# Designing a minibinder for 4-hydroxy-4-methyl-2-oxoglutarate aldolase

Target, from unclassified Betaproteobacteria: MTMFKTADLYDAHGDQVHVLAPMLRHFGGTQRFCGTIATLAVYEDNLLVHEQLKEPGKGRVIVIDGAGSLRAAIVGDILAQRAKDMGYVGFVINGCVRDVADCARIEIGLMAIAANPTRPKKKGFGERALPLAFGGVKFVPGDWLYADEDGVLVCARKLV

Starting binder: NYFLELFERLLAQLPPEVREEILREFLEAIERVEEEEEEDGEDGEDGEGDDEEDAEEYRLYRAFFEYRRRAQARYLAQLDAEQAQ

A model of the two together, with the target as the first chain:
Amino acid sequence: MTMFKTADLYDAHGDQVHVLAPMLRHFGGTQRFCGTIATLAVYEDNLLVHEQLKEPGKGRVIVIDGAGSLRAAIVGDILAQRAKDMGYVGFVINGCVRDVADCARIEIGLMAIAANPTRPKKKGFGERALPLAFGGVKFVPGDWLYADEDGVLVCARKLV
Amino acid sequence: NYFLELFERLLAQLPPEVREEILREFLEAIERVEEEEEEDGEDGEDGEGDDEEDAEEYRLYRAFFEYRRRAQARYLAQLDAEQAQ
Repeated sequence: MTMFKTADLYDAHGDQVHVLAPMLRHFGGTQRFCGTIATLAVYEDNLLVHEQLKEPGKGRVIVIDGAGSLRAAIVGDILAQRAKDMGYVGFVINGCVRDVADCARIEIGLMAIAANPTRPKKKGFGERALPLAFGGVKFVPGDWLYADEDGVLVCARKLV
Repeated sequence: NYFLELFERLLAQLPPEVREEILREFLEAIERVEEEEEEDGEDGEDGEGDDEEDAEEYRLYRAFFEYRRRAQARYLAQLDAEQAQ
């Protein structure tokens, strides 16, 4: 059941879904994707993204809270391709991405605030697997995320 | 201090009284990091300055992530309360 529309899910499931504020754009080759959530909290640093991608994706969506920093990208085409190869279905990023022309050719979801050519650090500061909050929505590891052209929904249970 | 600017944006999603509380605690933590750097540097030679700056940067990052976690916990609680209505 990957042929969903977020508007239909909202209409069918009402109070149980939570709608992310419209703060992100699509940069990936697909604009409709869903899966359970894996979380990263980082700041201008992508070492933990590299570490996450050593794990099988199992259809998960990686939600990255980069603290809303517009000063550096966290993910580019190399990590987007690696995520696809590992079985992740997408990224939802409170932060920036780079190499967006190449990212658009990769069949994975990739939502972020904006593009920025600046490279991140690789110091490893941050945490994995914590609940996150941004844009009026909680992102809890294991919850379900649904994204399409209209936006992002999060729900504690699987809807489709 | 660029941490302060970013941290204030992170706090903007919280009620004003919670914002002020966490901001005060963050500023105290930053001041403590700066005081620790002065103590560490009093006996150092010129060559040790680079190591001290790296150590200060590390401690500043730790403070930022600690208080970001606190702000996140308050925001999560706020969202839970709004959704329980």

All structures and binding outcomes here are computed predictions, not laboratory measurements.

## Leu6 to Gln, Tyr75 to Phe

How do glutamine in place of Leu6 and phenylalanine in place of Tyr75 look for the binder?

Prediction: Poor; binding deteriorates. Gln6 keeps target Tyr43 but loses Ala67. Phe75 only grazes target Ala133 and, lacking a hydroxyl, drops the hydrogen bond to the Gly136 backbone, a plausible cost. The starting binder remains the current lead.

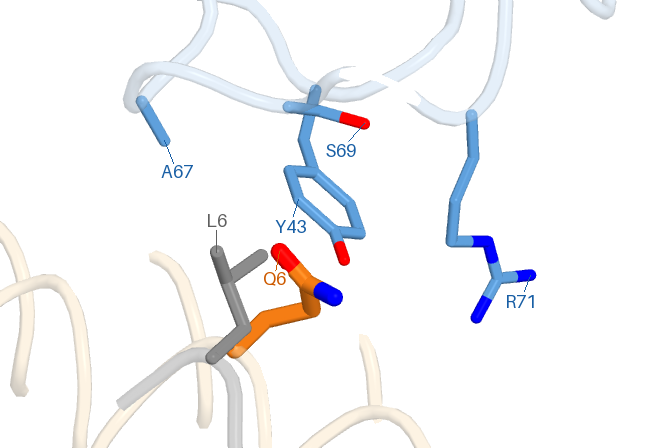
Glutamine in place of Leu6 near target Tyr43, Ala67, Ser69 and Arg71, with the old side chain gray, the new one orange and target residues blue. In every panel, a dashed line is a polar contact in that particular model; a bond that most other predictions lack is treated as absent in the text.

## Tyr61 to His, Gln83 to Lys

Do histidine in place of Tyr61 and lysine in place of Gln83 reduce binding?

Prediction: Yes, they reduce it. His61 still rests against target Tyr43 and Phe125. Lys83 touches target His18 without glutamine's hydrogen bond, which may explain the decline. Neither is kept.

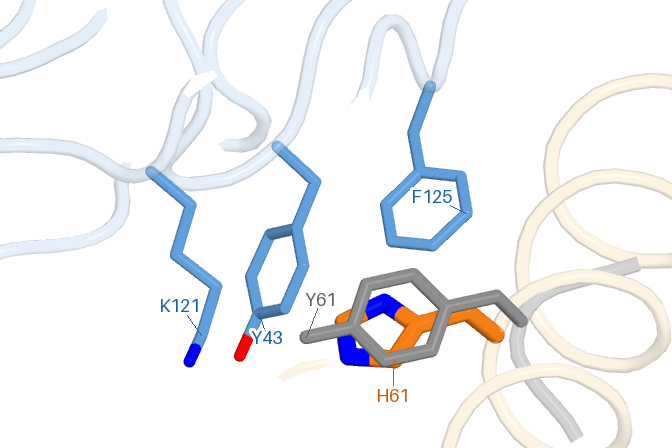
Histidine in place of Tyr61, with target Tyr43, Lys121 and Phe125.

## Leu6 to Ala, Glu66 to Arg

Say we introduce alanine in place of Leu6 and arginine in place of Glu66. Gain, loss, or no real change in binding?

Prediction: Gain. Ala6 still meets target Tyr43 but no longer Ala67, and binder position 66 has no stable contact before or after. The contacts do not explain the improvement. This design becomes the current lead.

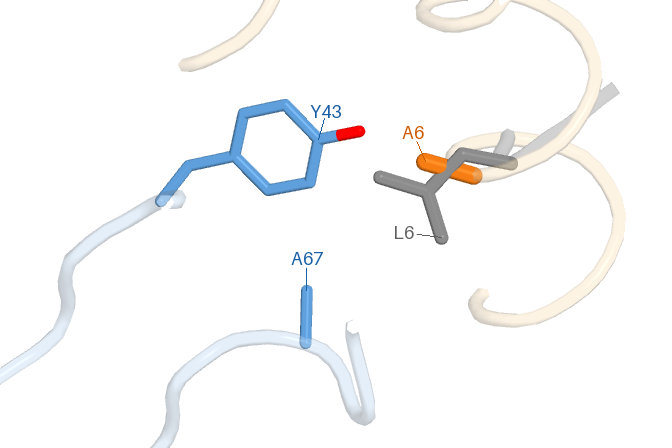
Alanine in place of Leu6, with target Tyr43 and Ala67.

## Tyr61 to Pro, Arg69 to Met, Leu76 to Gln

How do proline in place of Tyr61, methionine in place of Arg69 and glutamine in place of Leu76 look?

Prediction: Very poor; binding deteriorates sharply, with no reliable placement on the target. Proline may distort the binder's third helix, and methionine cannot repeat arginine's salt bridge to target Glu127. Glutamine is polar where leucine covered target Pro131, Ala133 and Lys138. All are discarded.

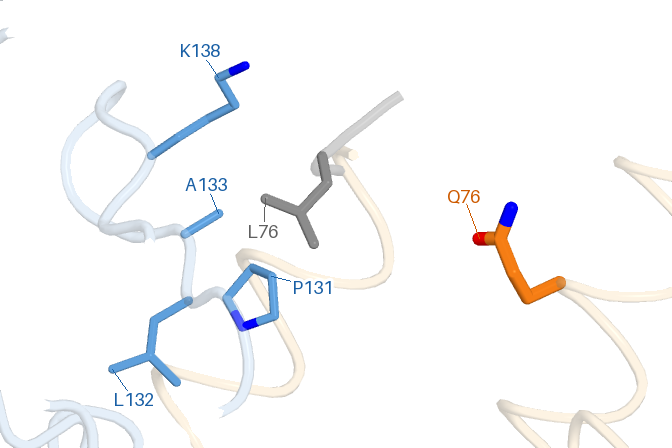
Glutamine in place of Leu76, overlaid on the earlier pose, with target Pro131, Leu132, Ala133 and Lys138.

## Tyr61 to Thr, Phe65 to Met, Gln72 to Asn

Do threonine in place of Tyr61, methionine in place of Phe65 and asparagine in place of Gln72 reduce binding?

Prediction: No, they increase it. Thr61 keeps target Phe125, while Met65 touches Val42 but gives up Tyr43, Phe125 and Gly126. Asn72 retains the hydrogen bond to the target backbone at Ala133, adds another at Pro131 and lies against Leu132. Binder Gln13 also gains a hydrogen bond to target Asn94.

Smaller side chains may let the third helix settle better, though no substitution is isolated. This design is now the current lead.

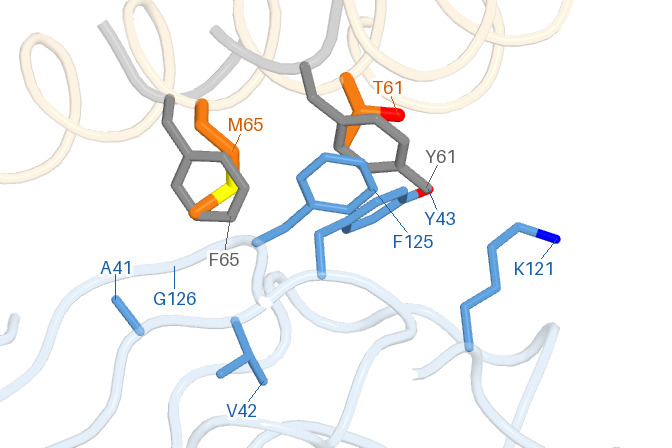
Methionine in place of Phe65 and threonine in place of Tyr61, with target Val42, Tyr43 and Phe125.

## Arg62 to Phe, Gln83 to Glu

Suppose we put phenylalanine in place of Arg62 and glutamate in place of Gln83. Gain, loss, or no real change?

Prediction: No real change. Position 62 loses only a glancing contact with target Phe125. Glu83 trades the hydrogen bond to target His18 for a salt bridge to Lys138, perhaps an even exchange. The current lead stands.

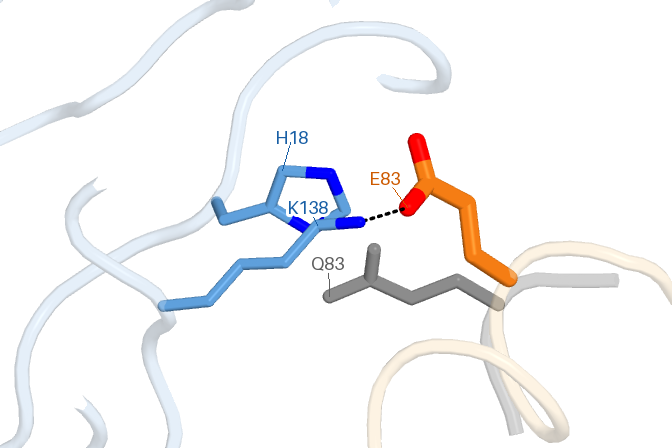
Glutamate in place of Gln83, with target His18 and Lys138.

## Leu79 to Phe, Gln83 to Ile

How do phenylalanine in place of Leu79 and isoleucine in place of Gln83 look for binding?

Prediction: Very poor; it falls steeply. Phe79 keeps target Val137 and Lys138 but loses Gly136, and nonpolar Ile83 leaves His18. Binder Asn72 also loses target Pro131 and Leu132, suggesting that the helix sits less well. Both substitutions are dropped.

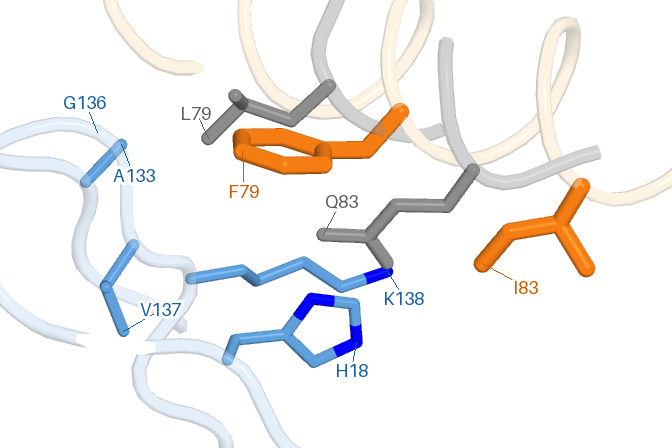
Phenylalanine in place of Leu79 and isoleucine in place of Gln83, with target His18, Gly136, Val137 and Lys138.

## Ala6 to Ile, Thr61 to Phe, Phe64 to Ile

Do isoleucine in place of Ala6, phenylalanine in place of Thr61 and isoleucine in place of Phe64 reduce binding?

Prediction: Yes, greatly. Ile6 and Phe61 add bulk but reach only the same target residues, Tyr43 and Phe125 respectively. Ile64 loses the aromatic ring's contacts with target Tyr43 and Ala67. Crowding or lost packing could be responsible, and none is kept.

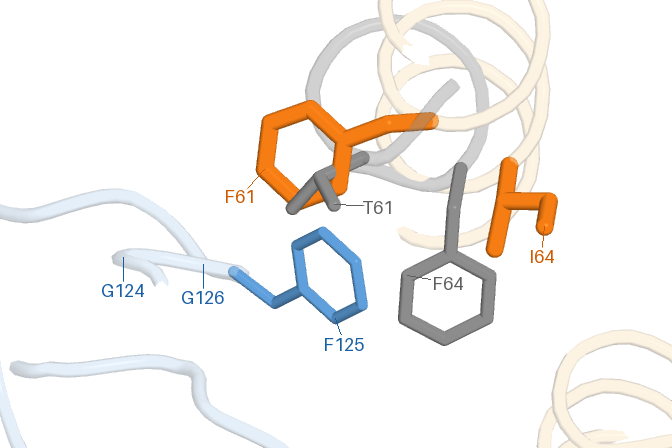
Phenylalanine in place of Thr61 and isoleucine in place of Phe64, the old binder overlaid on the new pose, with target Gly124, Phe125 and Gly126.

## Tyr75 to Asp, Leu79 to Asn

Say we introduce aspartate in place of Tyr75 and asparagine in place of Leu79. Gain, loss, or no real change?

Prediction: A large loss, with no dependable pose. Tyr75 covered target Ala133 and Gly136, and Leu79 covered Gly136, Val137 and Lys138. Short polar side chains probably cannot replace that hydrophobic packing. The current lead stays.

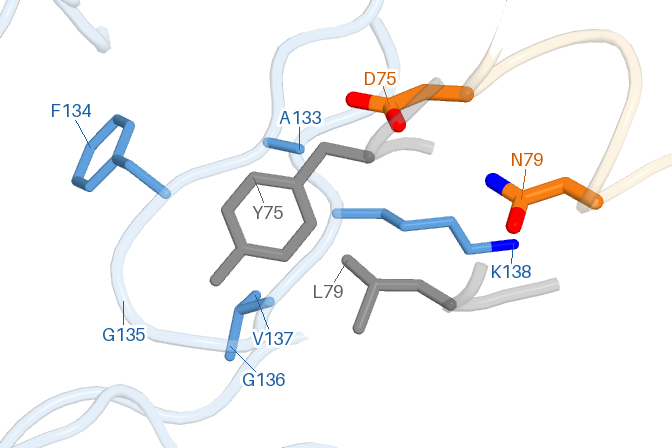
Asparagine in place of Leu79 and aspartate in place of Tyr75, overlaid on the earlier pose, with target Ala133 through Lys138.

## Arg9 to Asn, Gln13 to Glu

How do asparagine in place of Arg9 and glutamate in place of Gln13 look?

Prediction: Poor; binding weakens. These first-helix positions lose their respective contacts with target Gly68 and Asn94. Asparagine may offer too little nonpolar surface, and glutamate lacks glutamine's hydrogen-bond donor. Neither carries forward.

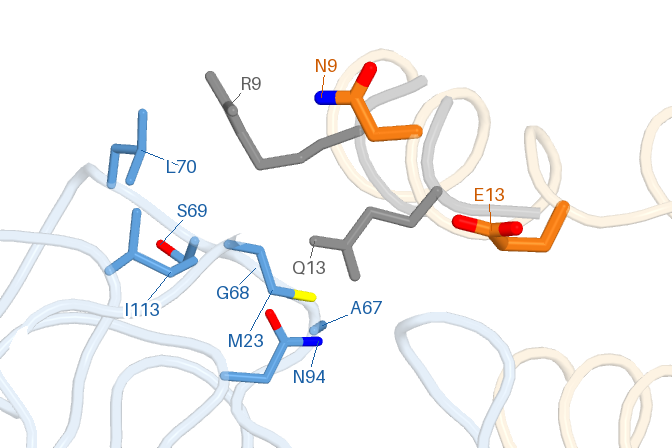
Asparagine in place of Arg9 and glutamate in place of Gln13, with target Ala67, Gly68 and Asn94.

## Gln13 to Asn, Arg68 to Lys, Asp80 to Gln

Do asparagine in place of Gln13, lysine in place of Arg68 and glutamine in place of Asp80 reduce binding?

Prediction: Yes, severely, and the binder's position becomes uncertain. Arg68 formed a salt bridge with target Asp65 and hydrogen bonds to the Val42 and Asp65 backbone, a network that lysine's single amine is unlikely to reproduce. Asn13 has less reach toward target Asn94, and neutral Gln80 cannot form a salt bridge with Lys138. All are rejected.

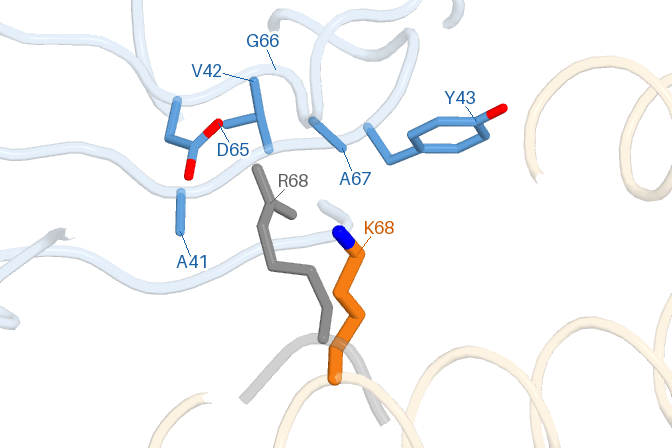
Lysine in place of Arg68, overlaid on the earlier pose, with target Ala41, Val42, Asp65 and Ala67.

## Arg9 to Val, Arg69 to Lys

Suppose we put valine in place of Arg9 and lysine in place of Arg69. Gain, loss, or no real change?

Prediction: Gain. Val9 keeps the contact with target Gly68, and Lys69 preserves the salt bridge to Glu127. A compact nonpolar group may suit the glycine better than a long charged one, although the contacts barely change. This design becomes the current lead.

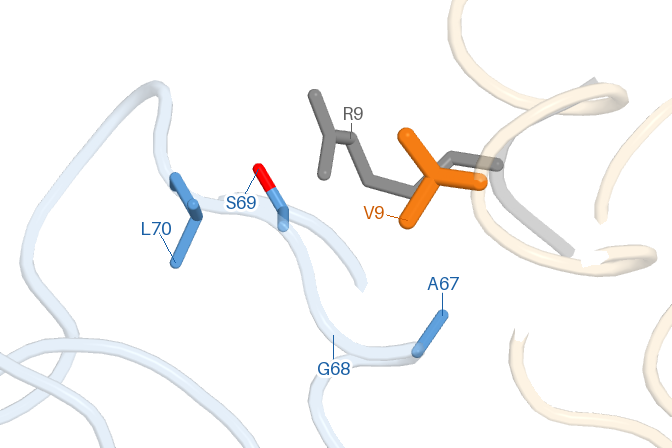
Valine in place of Arg9, with target Ala67, Gly68, Ser69 and Leu70.

## Tyr2 to His, Asp80 to Arg

How do histidine in place of Tyr2 and arginine in place of Asp80 look?

Prediction: Poor; binding deteriorates. His2 keeps target Tyr43 and Arg71 and adds hydrogen bonding to Tyr43. Arg80, however, turns the salt bridge with target Lys138 into a meeting of positive charges, a likely penalty. The current lead is unchanged.

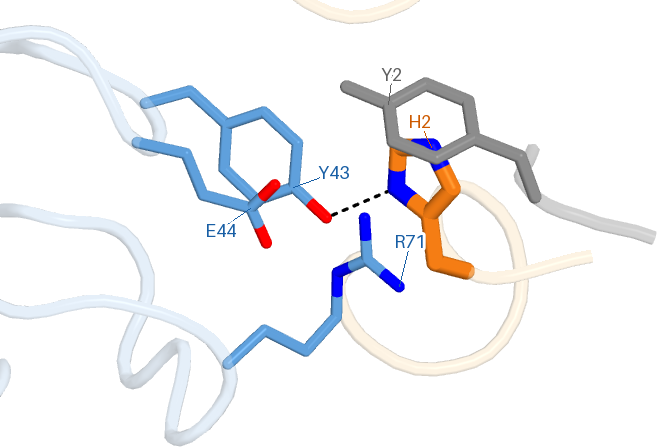
Histidine in place of Tyr2, with target Tyr43, Glu44 and Arg71.

## Phe3 to Leu, Glu21 to Arg

Do leucine in place of Phe3 and arginine in place of Glu21 reduce binding?

Prediction: Yes, markedly. Leu3 gains contact with target Tyr43, while position 21, in the second helix, stays off the interface. Binder Val9 and Gln13 lose target Gly68 and Asn94, so the first helix may shift, for reasons the contacts leave unclear. Both are discarded.

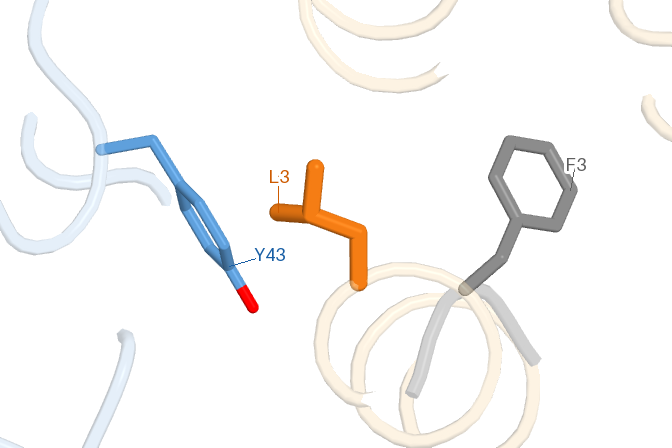
Leucine in place of Phe3, with target Tyr43.

## Asn1 to Ser, Arg62 to Thr

Say we introduce serine in place of Asn1 and threonine in place of Arg62. Gain, loss, or no real change?

Prediction: No real change. Position 1 has no lasting target contact, and threonine, like arginine, only brushes target Phe125. Both positions seem peripheral, and the current lead stands.

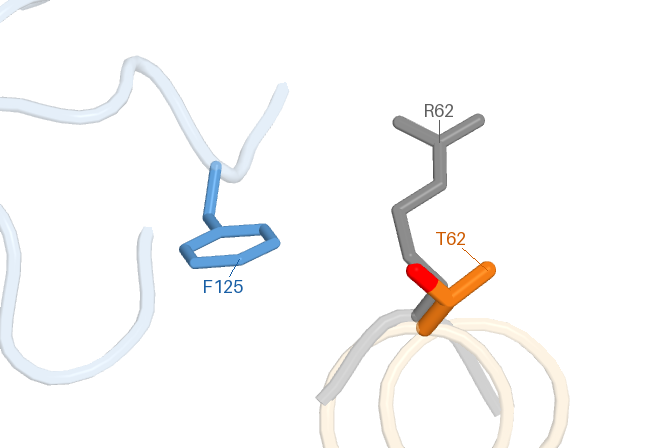
Threonine in place of Arg62, with target Phe125.

## Leu27 to Arg, Gln83 to Arg

How do arginine in place of Leu27 and arginine in place of Gln83 look?

Prediction: Very poor; binding drops sharply. Arg83 keeps a hydrogen bond to target His18 but brings positive charge close to Lys138. Arg27 stays off the interface, though replacing a leucine with a charge could disturb the binder's fold. Neither is kept.

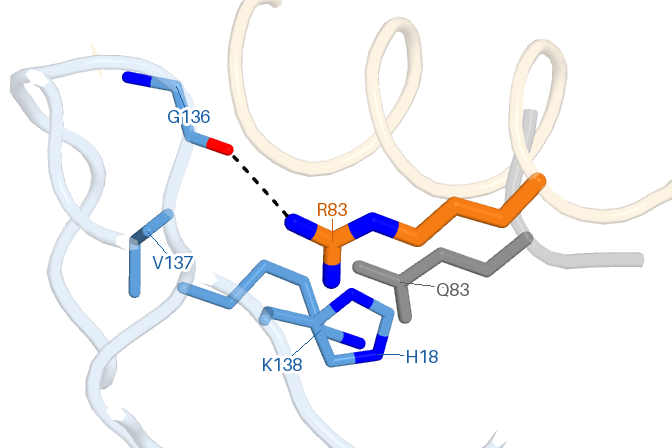
Arginine in place of Gln83, with target His18 and Lys138.

## Val33 to Ala, Lys69 to Arg

Do alanine in place of Val33 and arginine in place of Lys69 reduce binding?

Prediction: No, binding holds. Position 33 makes no stable target contact, and either positive residue at 69 pairs with target Glu127. This hints that Val9 drove the earlier gain alongside Lys69, without proving it. The current lead stays.

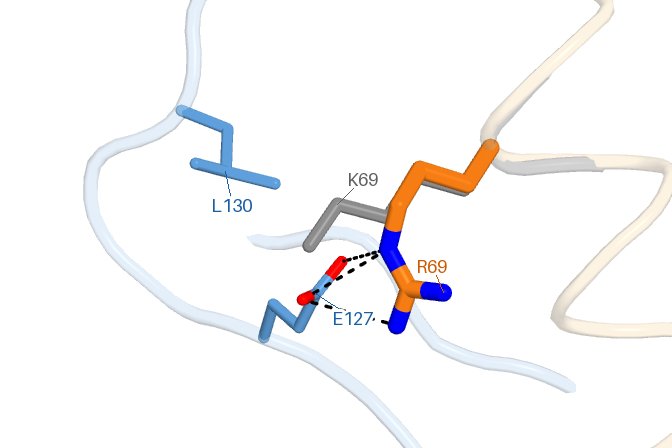
Arginine in place of Lys69, with target Glu127 and Leu130.

## Tyr2 to Val, Phe7 to Met

Suppose we put valine in place of Tyr2 and methionine in place of Phe7. Gain, loss, or no real change?

Prediction: No real change. Val2 loses target Tyr43 but keeps Arg71, and position 7 stays off the interface. The ring at position 2 appears dispensable. Neither substitution is adopted.

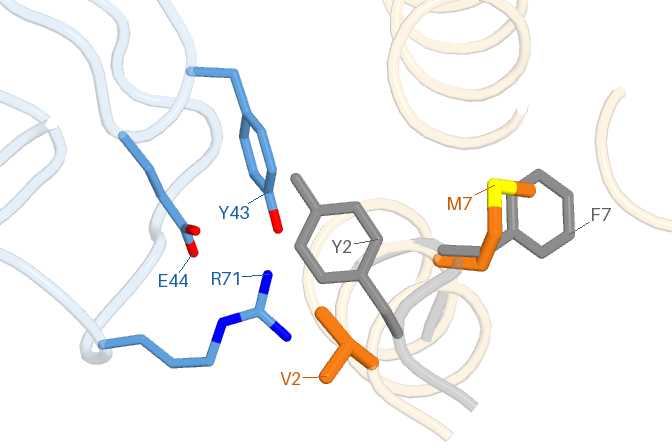
Valine in place of Tyr2 and methionine in place of Phe7, with target Tyr43, Glu44 and Arg71.

## What this target wants from a binder

The best design carries Ala6, Val9, Thr61, Met65, Arg66, Lys69 and Asn72. It has a confidently modelled interface and is predicted to bind far better than the starting binder.

Final binder: NYFLEAFEVLLAQLPPEVREEILREFLEAIERVEEEEEEDGEDGEDGEGDDEEDAEEYRLTRAFMRYRKRANARYLAQLDAEQAQ

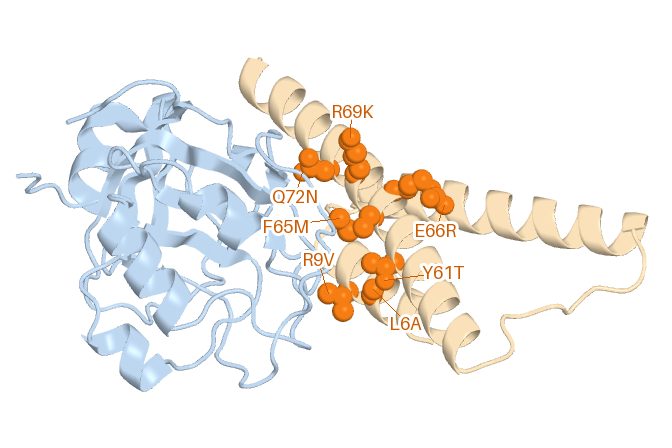
The final complex, target pale blue and binder pale orange, with side chains that differ from the start as orange spheres.

Because substitutions come in groups, preferences at single positions are inferences. The binder's third helix carries most of the interface. The predictions favor Arg68 against target Asp65 and the neighbouring backbone, and Asn72 against the backbone of Pro131 and Ala133. They favor Phe64 on target Tyr43 and Ala67, and the hydrophobic surfaces of Tyr75, Leu76 and Leu79 along target Pro131 to Lys138, with tyrosine's hydroxyl retained.

The favored charges are complementary: lysine or arginine at 69 for target Glu127, and Asp80 for Lys138. Glutamine or glutamate suits position 83. Elsewhere, the predictions favor compact side chains at 6, 9 and 61, methionine at 65, and Gln13 reaching target Asn94.

They disfavor positive charge at 80 or 83, polar replacements at 75, 76 or 79, added bulk at 6 or 61, and proline within the third helix.